# A minibinder against the helical face of Regulator of sigma D

The site on Regulator of sigma D from Alteromonadales posed a mixed chemical problem. Its helices displayed aromatic and aliphatic side chains among many acidic ones, so a binder had to cover greasy surface without burying carboxylates that lacked partners. Every structure and outcome here reflects a model's picture of the interface, and none was measured at the bench.

Target sequence: MLSQLEQAQQKWGGSHSVIDAWLAERQELLVLYYKVAGCSPTRNGKALPEQVDIQSFCQILMDYLSAGHFEIYDNIVEACQEKGPESAKLAQSLYPRITDTTDTALDFNDKYAEVNQETQELADFDNDLSVLGETLELRFQLEDELIDNLYSNHTE

Starting binder, a helical protein of 65 residues: SRELRKARFFAERYAGREISREEFFLLFVKFLRRQTDLSEEEIEEILDDIRRVIDEVFDEAEAAQ

Computed backbone of the complex, before any changes:
Amino acid sequence: MLSQLEQAQQKWGGSHSVIDAWLAERQELLVLYYKVAGCSPTRNGKALPEQVDIQSFCQILMDYLSAGHFEIYDNIVEACQEKGPESAKLAQSLYPRITDTTDTALDFNDKYAEVNQETQELADFDNDLSVLGETLELRFQLEDELIDNLYSNHTE
Amino acid sequence: SRELRKARFFAERYAGREISREEFFLLFVKFLRRQTDLSEEEIEEILDDIRRVIDEVFDEAEAAQ
């Protein structure tokens, strides 16, 4: 049986339920981002986020990226191509920009997913999380433009 | 390399699901072709290594059953 996301996409054509589930995962990611950010004290020995919270954030981060790349973006791009050449052109321009944000998230995961909460291992955490947050903001903006492109032909 | 690391991370999310390792390999190669900093030649140079990593991850998931 195809994955639930792939099956929903094939069954309903419009991808509403698949995109909704994916955006719910984005909300969970943001909740965890702010949780670990609220535990991001200065580097001078302030309290650091719990290892379990960092690991949970990294897990949902990778799940969100994976769903986007392998379950969501291709289907949106295909739907945009079926709408016409202008929609196709916009989708093709957005997709590489979204993909280019992936390396920053993978670097963060490499550095922090297995951390033991030692102070030296978390010395850069505040800065790295801030850079990741800016990168995710751009990624989400680009994803929203891609989604809006998909639905922009609704009649008034 | 960075691309092999991506292969391992993403394969871990799909191993043990209904998608086969062959289906995932094709999806991952498609993902690589969408990256702006990789040429087709660079992708072709690492395909065997990518296949090996994906097989390793899927084998590990099967062994954990």

A script chose the substitutions, all in the binder. Each round was built on and compared with the best design so far, called the reference, which changed only where stated.

## The aromatic patch around the target's Phe70

Round 1 changed glutamate 18 to glutamine and phenylalanine 31 to tyrosine. Glu18, in a loop, had no lasting target contact, while Phe31 on the second helix lay against the target's His69, Phe70 and Thr99. With these substitutions, predicted binding stayed about flat. Tyr31 kept the same partners and Gln18 found none, suggesting that the added hydroxyl was tolerated but offered little.

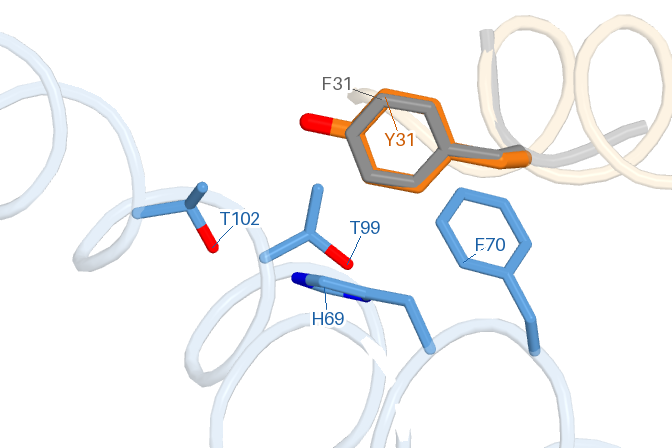
Phenylalanine 31 to tyrosine beside His69, Phe70 and Thr99, with the old side chain gray, the new one orange and target residues blue. Each close-up shows one of several predicted models, with close polar atoms joined by dashes; the discussion ignores those that don't recur across predictions.

Round 2 changed leucine 27 to tyrosine and arginine 34 to glutamine, both on the second helix. Leu27 had grazed the target's Phe70, and Arg34 had formed a salt bridge with Asp74 and rested on Tyr95. Compared with the reference, the variant's predicted binding was judged worse. It could not be placed reliably on the target, so the cause, and which substitution mattered, remained unclear.

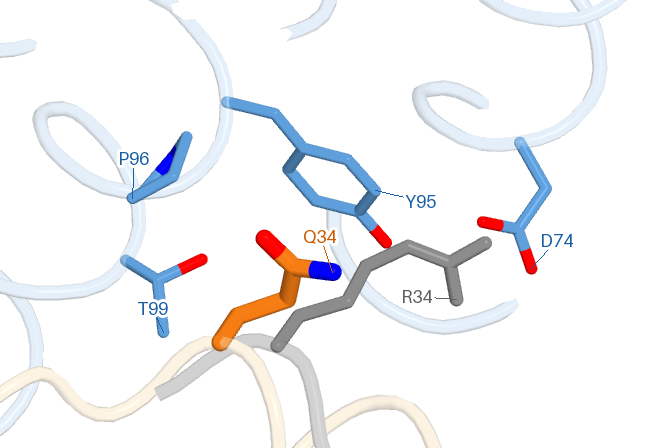
Arginine 34 to glutamine near the target's Asp74 and Tyr95.

Round 3 changed phenylalanine 10 to isoleucine and glutamate 18 to aspartate. Phe10, on the first helix, had packed against the target's Ser66 and Phe70, whereas Glu18 had no steady partner. This variant was modelled as a much weaker binder, with no dependable docking position. Loss of the flat ring seemed the likelier cause, although the pair did not isolate it.

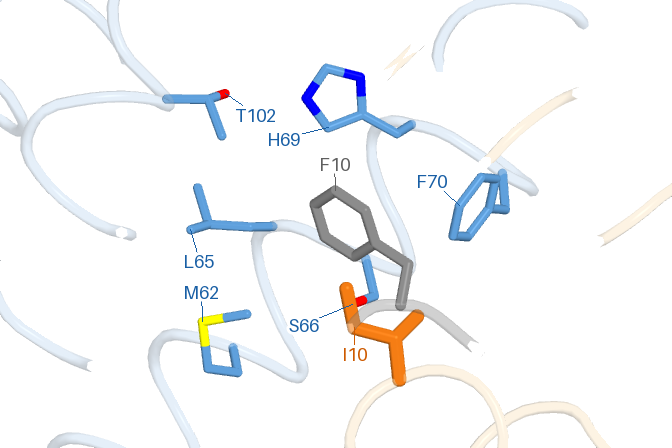
Phenylalanine 10 to isoleucine among the target's Met62, Ser66, His69 and Phe70.

## The first helix and the acidic rim

Round 4 changed arginine 13 to phenylalanine. Arg13 had lain along the target's Met62 and paired with Asp63. Against the reference, the substitution was predicted to leave a far poorer binder. No trustworthy complex emerged to explain this, but a bulky, rigid ring may have fitted badly where a flexible chain could bend away.

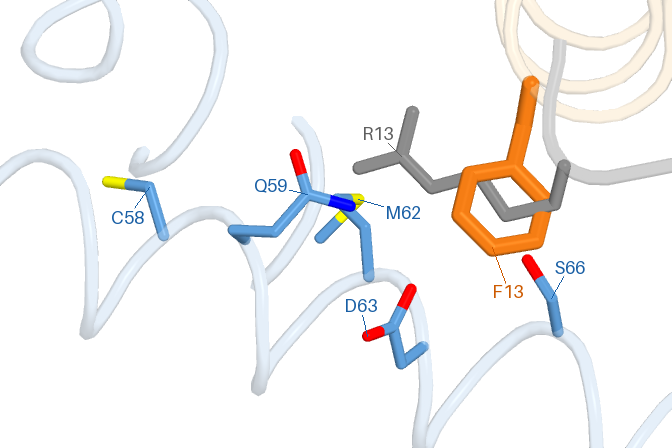
Arginine 13 to phenylalanine near the target's Met62, Asp63 and Ser66.

Round 5 changed lysine 6 to tryptophan and phenylalanine 9 to alanine. Both had touched the target's Leu106, and Lys6 had also made a salt bridge with Asp103. Here the variant was predicted to bind much more tightly, and it became the reference. Trp6 packed against Thr99 and Asp103 and hydrogen-bonded to the latter, while Ala9 still reached Leu106. The binder's Arg2 gained the target's Asp100, and its Phe10 gained Met62. An indole offers both a broad surface and an NH donor, which plausibly suited this partly polar spot. Alanine may have made room, but the credit belonged to the pair.

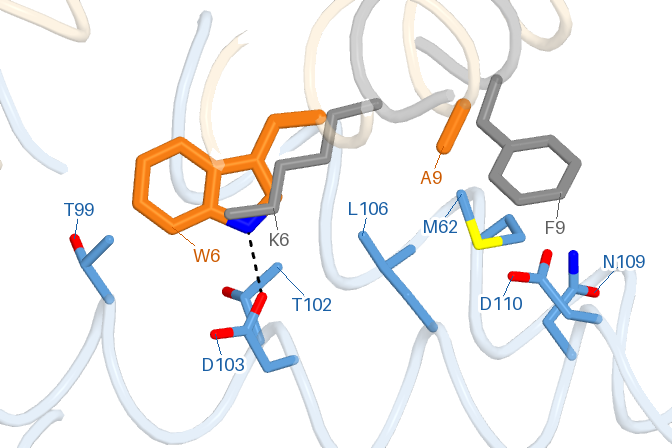
Lysine 6 to tryptophan and phenylalanine 9 to alanine near the target's Thr99, Asp103 and Leu106.

## The second helix and the loop beyond it

Round 6 changed phenylalanine 28 to leucine, at a position that had packed against the target's Phe70. With this substitution, predicted binding went down. Leu28 only brushed Phe70, the binder shifted on the target, and its Trp6 lost Thr99. A branched aliphatic chain probably supported this aromatic cluster less well than a ring.

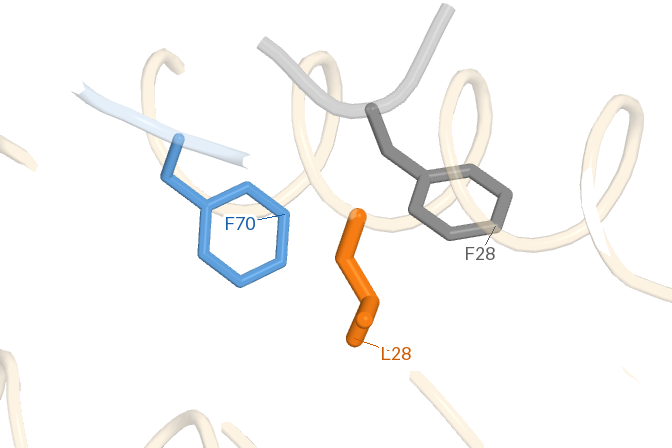
Phenylalanine 28 to leucine beside the target's Phe70.

Round 7 changed arginine 13 to lysine, phenylalanine 31 to threonine and threonine 36 to histidine. Arg13 had engaged the target's Met62 and Asp63, Phe31 had covered His69, Phe70 and Thr99, and Thr36 had skimmed Thr99. The variant's computed binding was judged worse than the reference's. Lys13 preserved both partners, Thr31 kept only Phe70, and His36 had no stable contact. Reduced coverage at position 31 was a plausible cause, though it was not tested alone.

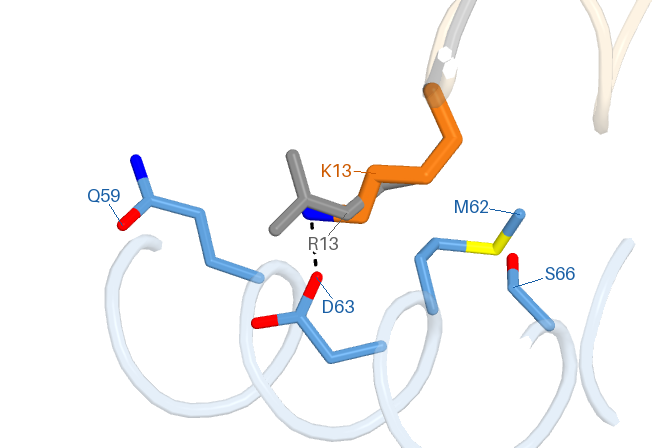
Arginine 13 to lysine near the target's Met62 and Asp63.

Round 8 changed aspartate 37 to serine in the loop, where Asp37 had rested on the target's Pro96. The variant was modelled as an about equally effective binder and was not kept. Ser37 made only glancing contact with Pro96, so this peripheral packing seemed to matter little.

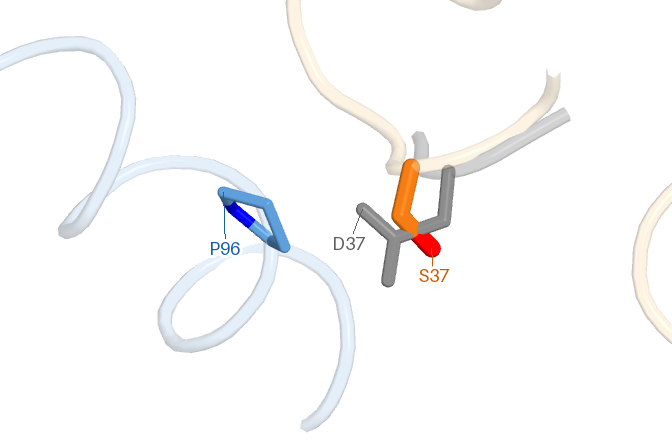
Aspartate 37 to serine beside the target's Pro96.

## The rings of the first helix

Round 9 changed phenylalanine 10 to leucine. In the reference, Phe10 nestled among the target's Met62, Leu65, Ser66, His69, Phe70 and Thr102. The substitution was predicted to leave a much poorer binder. Leu10 retained only Phe70, and the binder's Phe28 lost its hold on that same residue. Together with the isoleucine variant, this suggested that the pocket needed a ring's reach and shape as well as hydrophobicity.

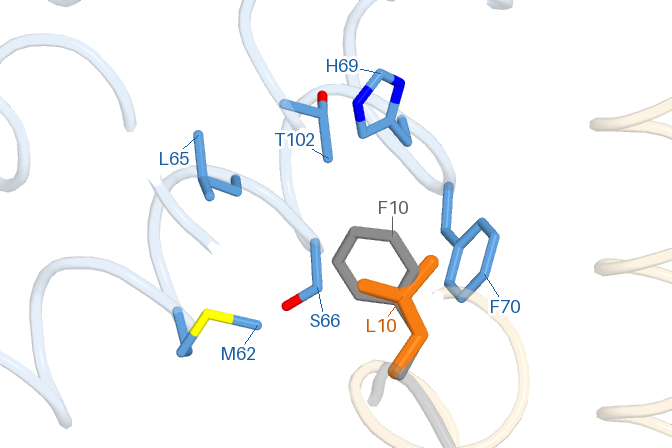
Phenylalanine 10 to leucine among the target's Met62, Leu65, Ser66, His69, Phe70 and Thr102.

Round 10 changed tryptophan 6 to asparagine. Trp6 had covered the target's Thr99 and Asp103 and hydrogen-bonded to Asp103. Set against the reference, the variant was predicted to bind far more weakly. Asn6 touched only Leu106, and the binder's Phe31 slipped off Thr99. The small amide could donate hydrogen bonds but apparently could not span the same surface. This isolated the value of tryptophan over asparagine, while leaving alanine 9's share unresolved.

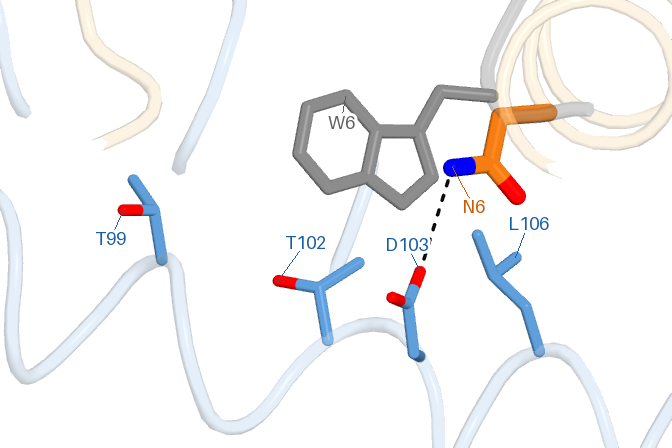
Tryptophan 6 to asparagine near the target's Thr99, Asp103 and Leu106.

## The polar border of the aromatic patch

Round 11 changed tyrosine 14 to leucine, phenylalanine 24 to isoleucine and arginine 34 to leucine. Tyr14 had packed on the target's Ser66 and Phe70 and hydrogen-bonded to Glu71. Phe24 had touched Phe70, and Arg34 had paired with Asp74 and Glu78. With these substitutions, predicted binding fell sharply. Leu14 kept only Phe70, Ile24 lost contact, and Leu34 rested on Tyr95. The binder's Phe31 also left His69 and Phe70. Aromatic packing and polar bonds vanished together, so either loss could have been responsible.

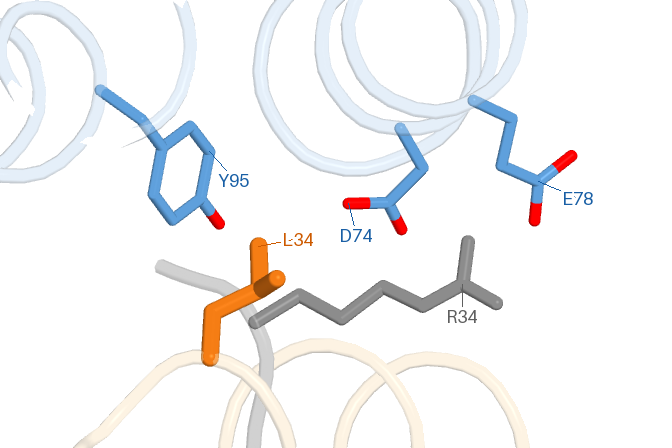
Arginine 34 to leucine near the target's Asp74, Glu78 and Tyr95.

Round 12 changed phenylalanine 28 to histidine and aspartate 37 to glutamate. The old residues had packed against the target's Phe70 and Pro96, respectively. The variant's computed binding was judged far worse. His28 scarcely reached Phe70, Glu37 had no steady partner, and the binder's Tyr14 lost its bond to Glu71. Since serine had been tolerated at position 37, suspicion fell on the smaller, polar ring at 28, though a longer acid near this acidic surface may have contributed.

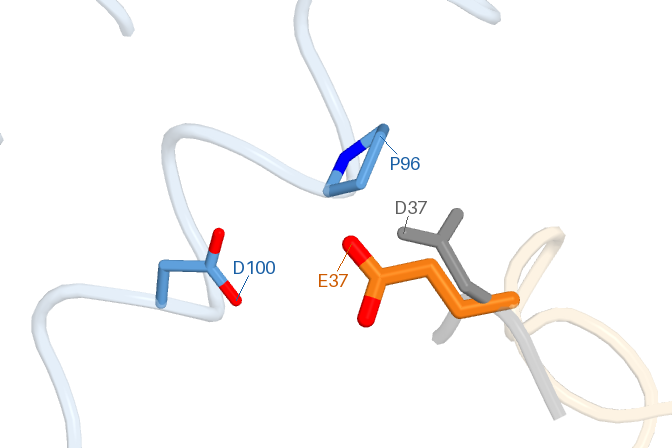
Aspartate 37 to glutamate near the target's Pro96 and Asp100.

Round 13 changed glutamine 35 to asparagine on the second helix. Gln35 had hydrogen-bonded to both the backbone and side chain of the target's His69 and packed against His69, Tyr73 and Tyr95, while its own backbone bonded to Thr99. The variant was modelled as a weaker binder. Only the backbone bond to Thr99 survived, suggesting that an amide one methylene shorter could not reach its partners.

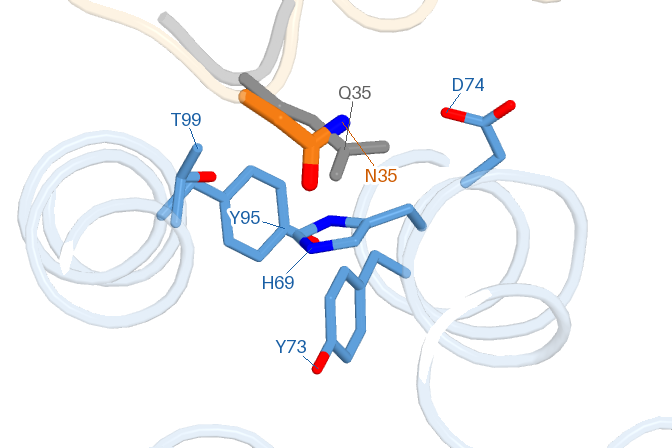
Glutamine 35 to asparagine among the target's His69, Tyr73, Tyr95 and Thr99.

Round 14 changed tyrosine 14 to asparagine, phenylalanine 28 to leucine and aspartate 37 to tryptophan. Tyr14 had contacted the target's Ser66, Phe70 and Glu71, Phe28 had met Phe70, and Asp37 had touched Pro96. The combination was predicted to leave a far poorer binder, and its placement was too uncertain to read contacts from. Leu28 had already been unfavorable alone, and removing another ring beside Phe70 may have compounded that.

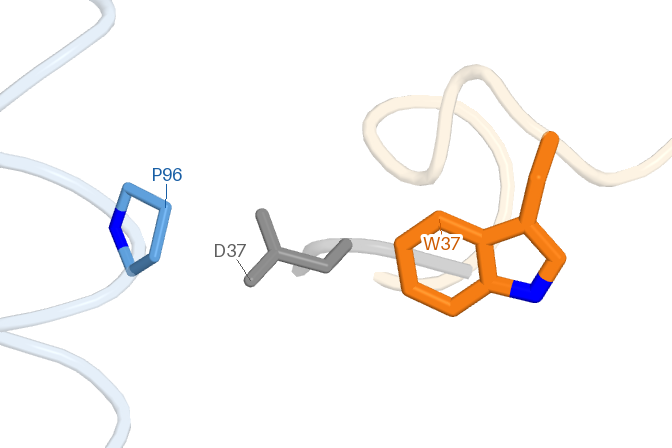
Aspartate 37 to tryptophan near the target's Pro96, with the variant laid onto the reference's pose.

## The flanks near the target's Met62 and Asp74

Round 15 changed arginine 13 to valine, at the position that had packed on the target's Met62 and paired with Asp63. The variant was predicted to bind more tightly and became the reference. Val13 packed against Met62 and Ser66, and the salt bridge was gone, as was that between the binder's Arg2 and the target's Asp103. A compact hydrophobic group apparently fitted well here, which implied that phenylalanine's problem had been bulk or shape more than lost charge.

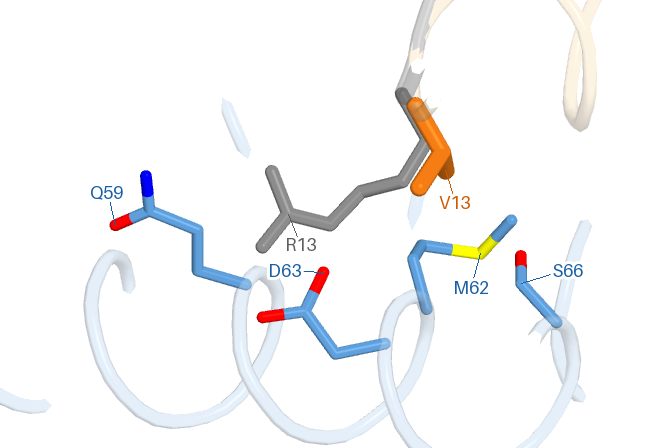
Arginine 13 to valine near the target's Met62, Asp63 and Ser66.

Round 16 changed arginine 34 to asparagine, threonine 36 to methionine and valine 57 to alanine. Arg34 had formed a salt bridge with the target's Asp74, while Thr36 and the third helix's Val57 had no persistent target contact. With these substitutions, predicted binding went up, and all were carried into the new reference. Asn34 packed against Asp74 and hydrogen-bonded to it, Met36 reached Thr99, and Ala57 stayed clear of the target. The binder's Trp6 added His69 and Thr102. A short donor and a longer nonpolar chain may have allowed a closer fit, but no substitution could be credited separately.

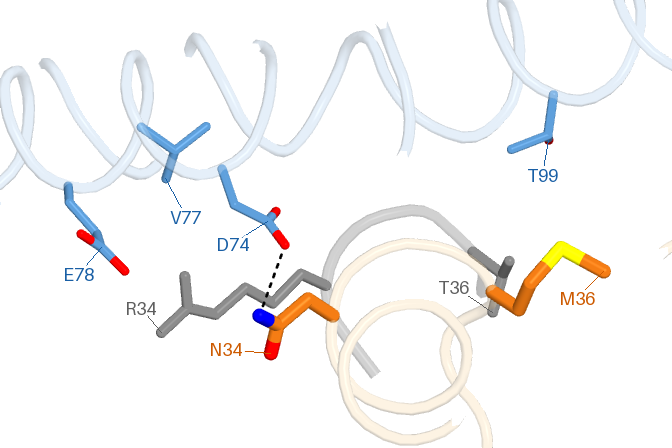
Arginine 34 to asparagine and threonine 36 to methionine near the target's Asp74, Glu78 and Thr99.

Round 17 changed arginine 17 to lysine, phenylalanine 28 to leucine and leucine 47 to alanine. Arg17, in a loop, had paired with the target's Asp63, Phe28 had packed on Phe70, and Leu47 on the third helix had made no steady target contact. The variant's computed binding was judged far worse. Lys17 hardly reached Asp63, Ala47 remained off the interface, and the binder's Asn34 lost its bond to Asp74. Leu28 still met Phe70, but perhaps less snugly than a ring. The weakened ion pair or poorer packing inside the binder could also have contributed.

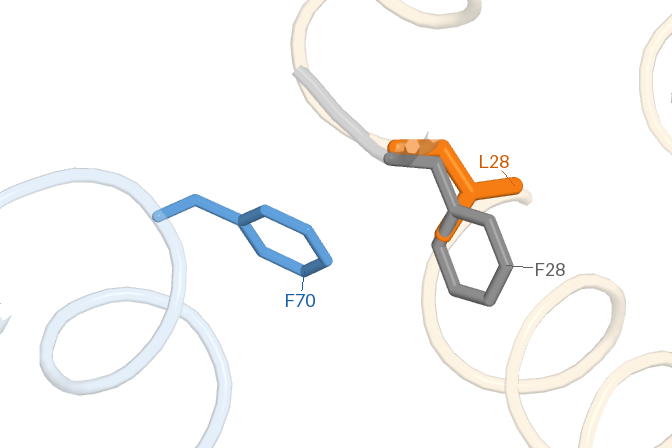
Phenylalanine 28 to leucine beside the target's Phe70.

## What this target wants from a binder

The best design was that of round 16, which differed from the start by Trp6, Ala9, Val13, Asn34, Met36 and Ala57. It had a confidently modelled interface and was predicted to bind far better than the starting binder.

Final sequence: SRELRWARAFAEVYAGREISREEFFLLFVKFLRNQMDLSEEEIEEILDDIRRVIDEAFDEAEAAQ

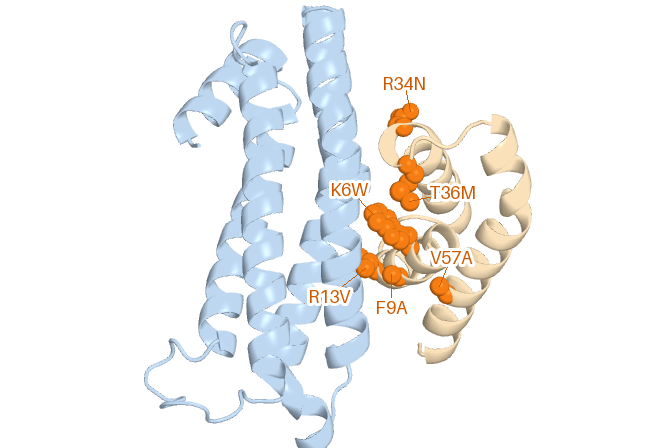
The final complex, with the target pale blue, the binder pale orange and side chains that differ from the start as orange spheres.

The predictions favored an aromatic core around the target's Phe70, built from the binder's Phe10, Tyr14, Phe24, Phe28 and Phe31, with Trp6 extending coverage toward Thr99 and Asp103. Single substitutions supported the rings at 6, 10 and 28, while evidence for the others came from combinations. Tyrosine appeared acceptable at 31.

At the edges, the predictions favored fit: compact valine at binder position 13 against the target's Met62, and glutamine at 35, long enough to reach His69. Asn34 beside Asp74 and Met36 on Thr99 were favored as part of a group. The binder's Arg2, Arg5, Arg17 and Lys30 paired with the acidic rim, although none was tested alone, and salt bridges from 6, 13 and 34 were dispensable given suitable replacements.

The predictions argued against swapping core rings for small or aliphatic side chains, placing a bulky ring at 13, and shortening the amide at 35.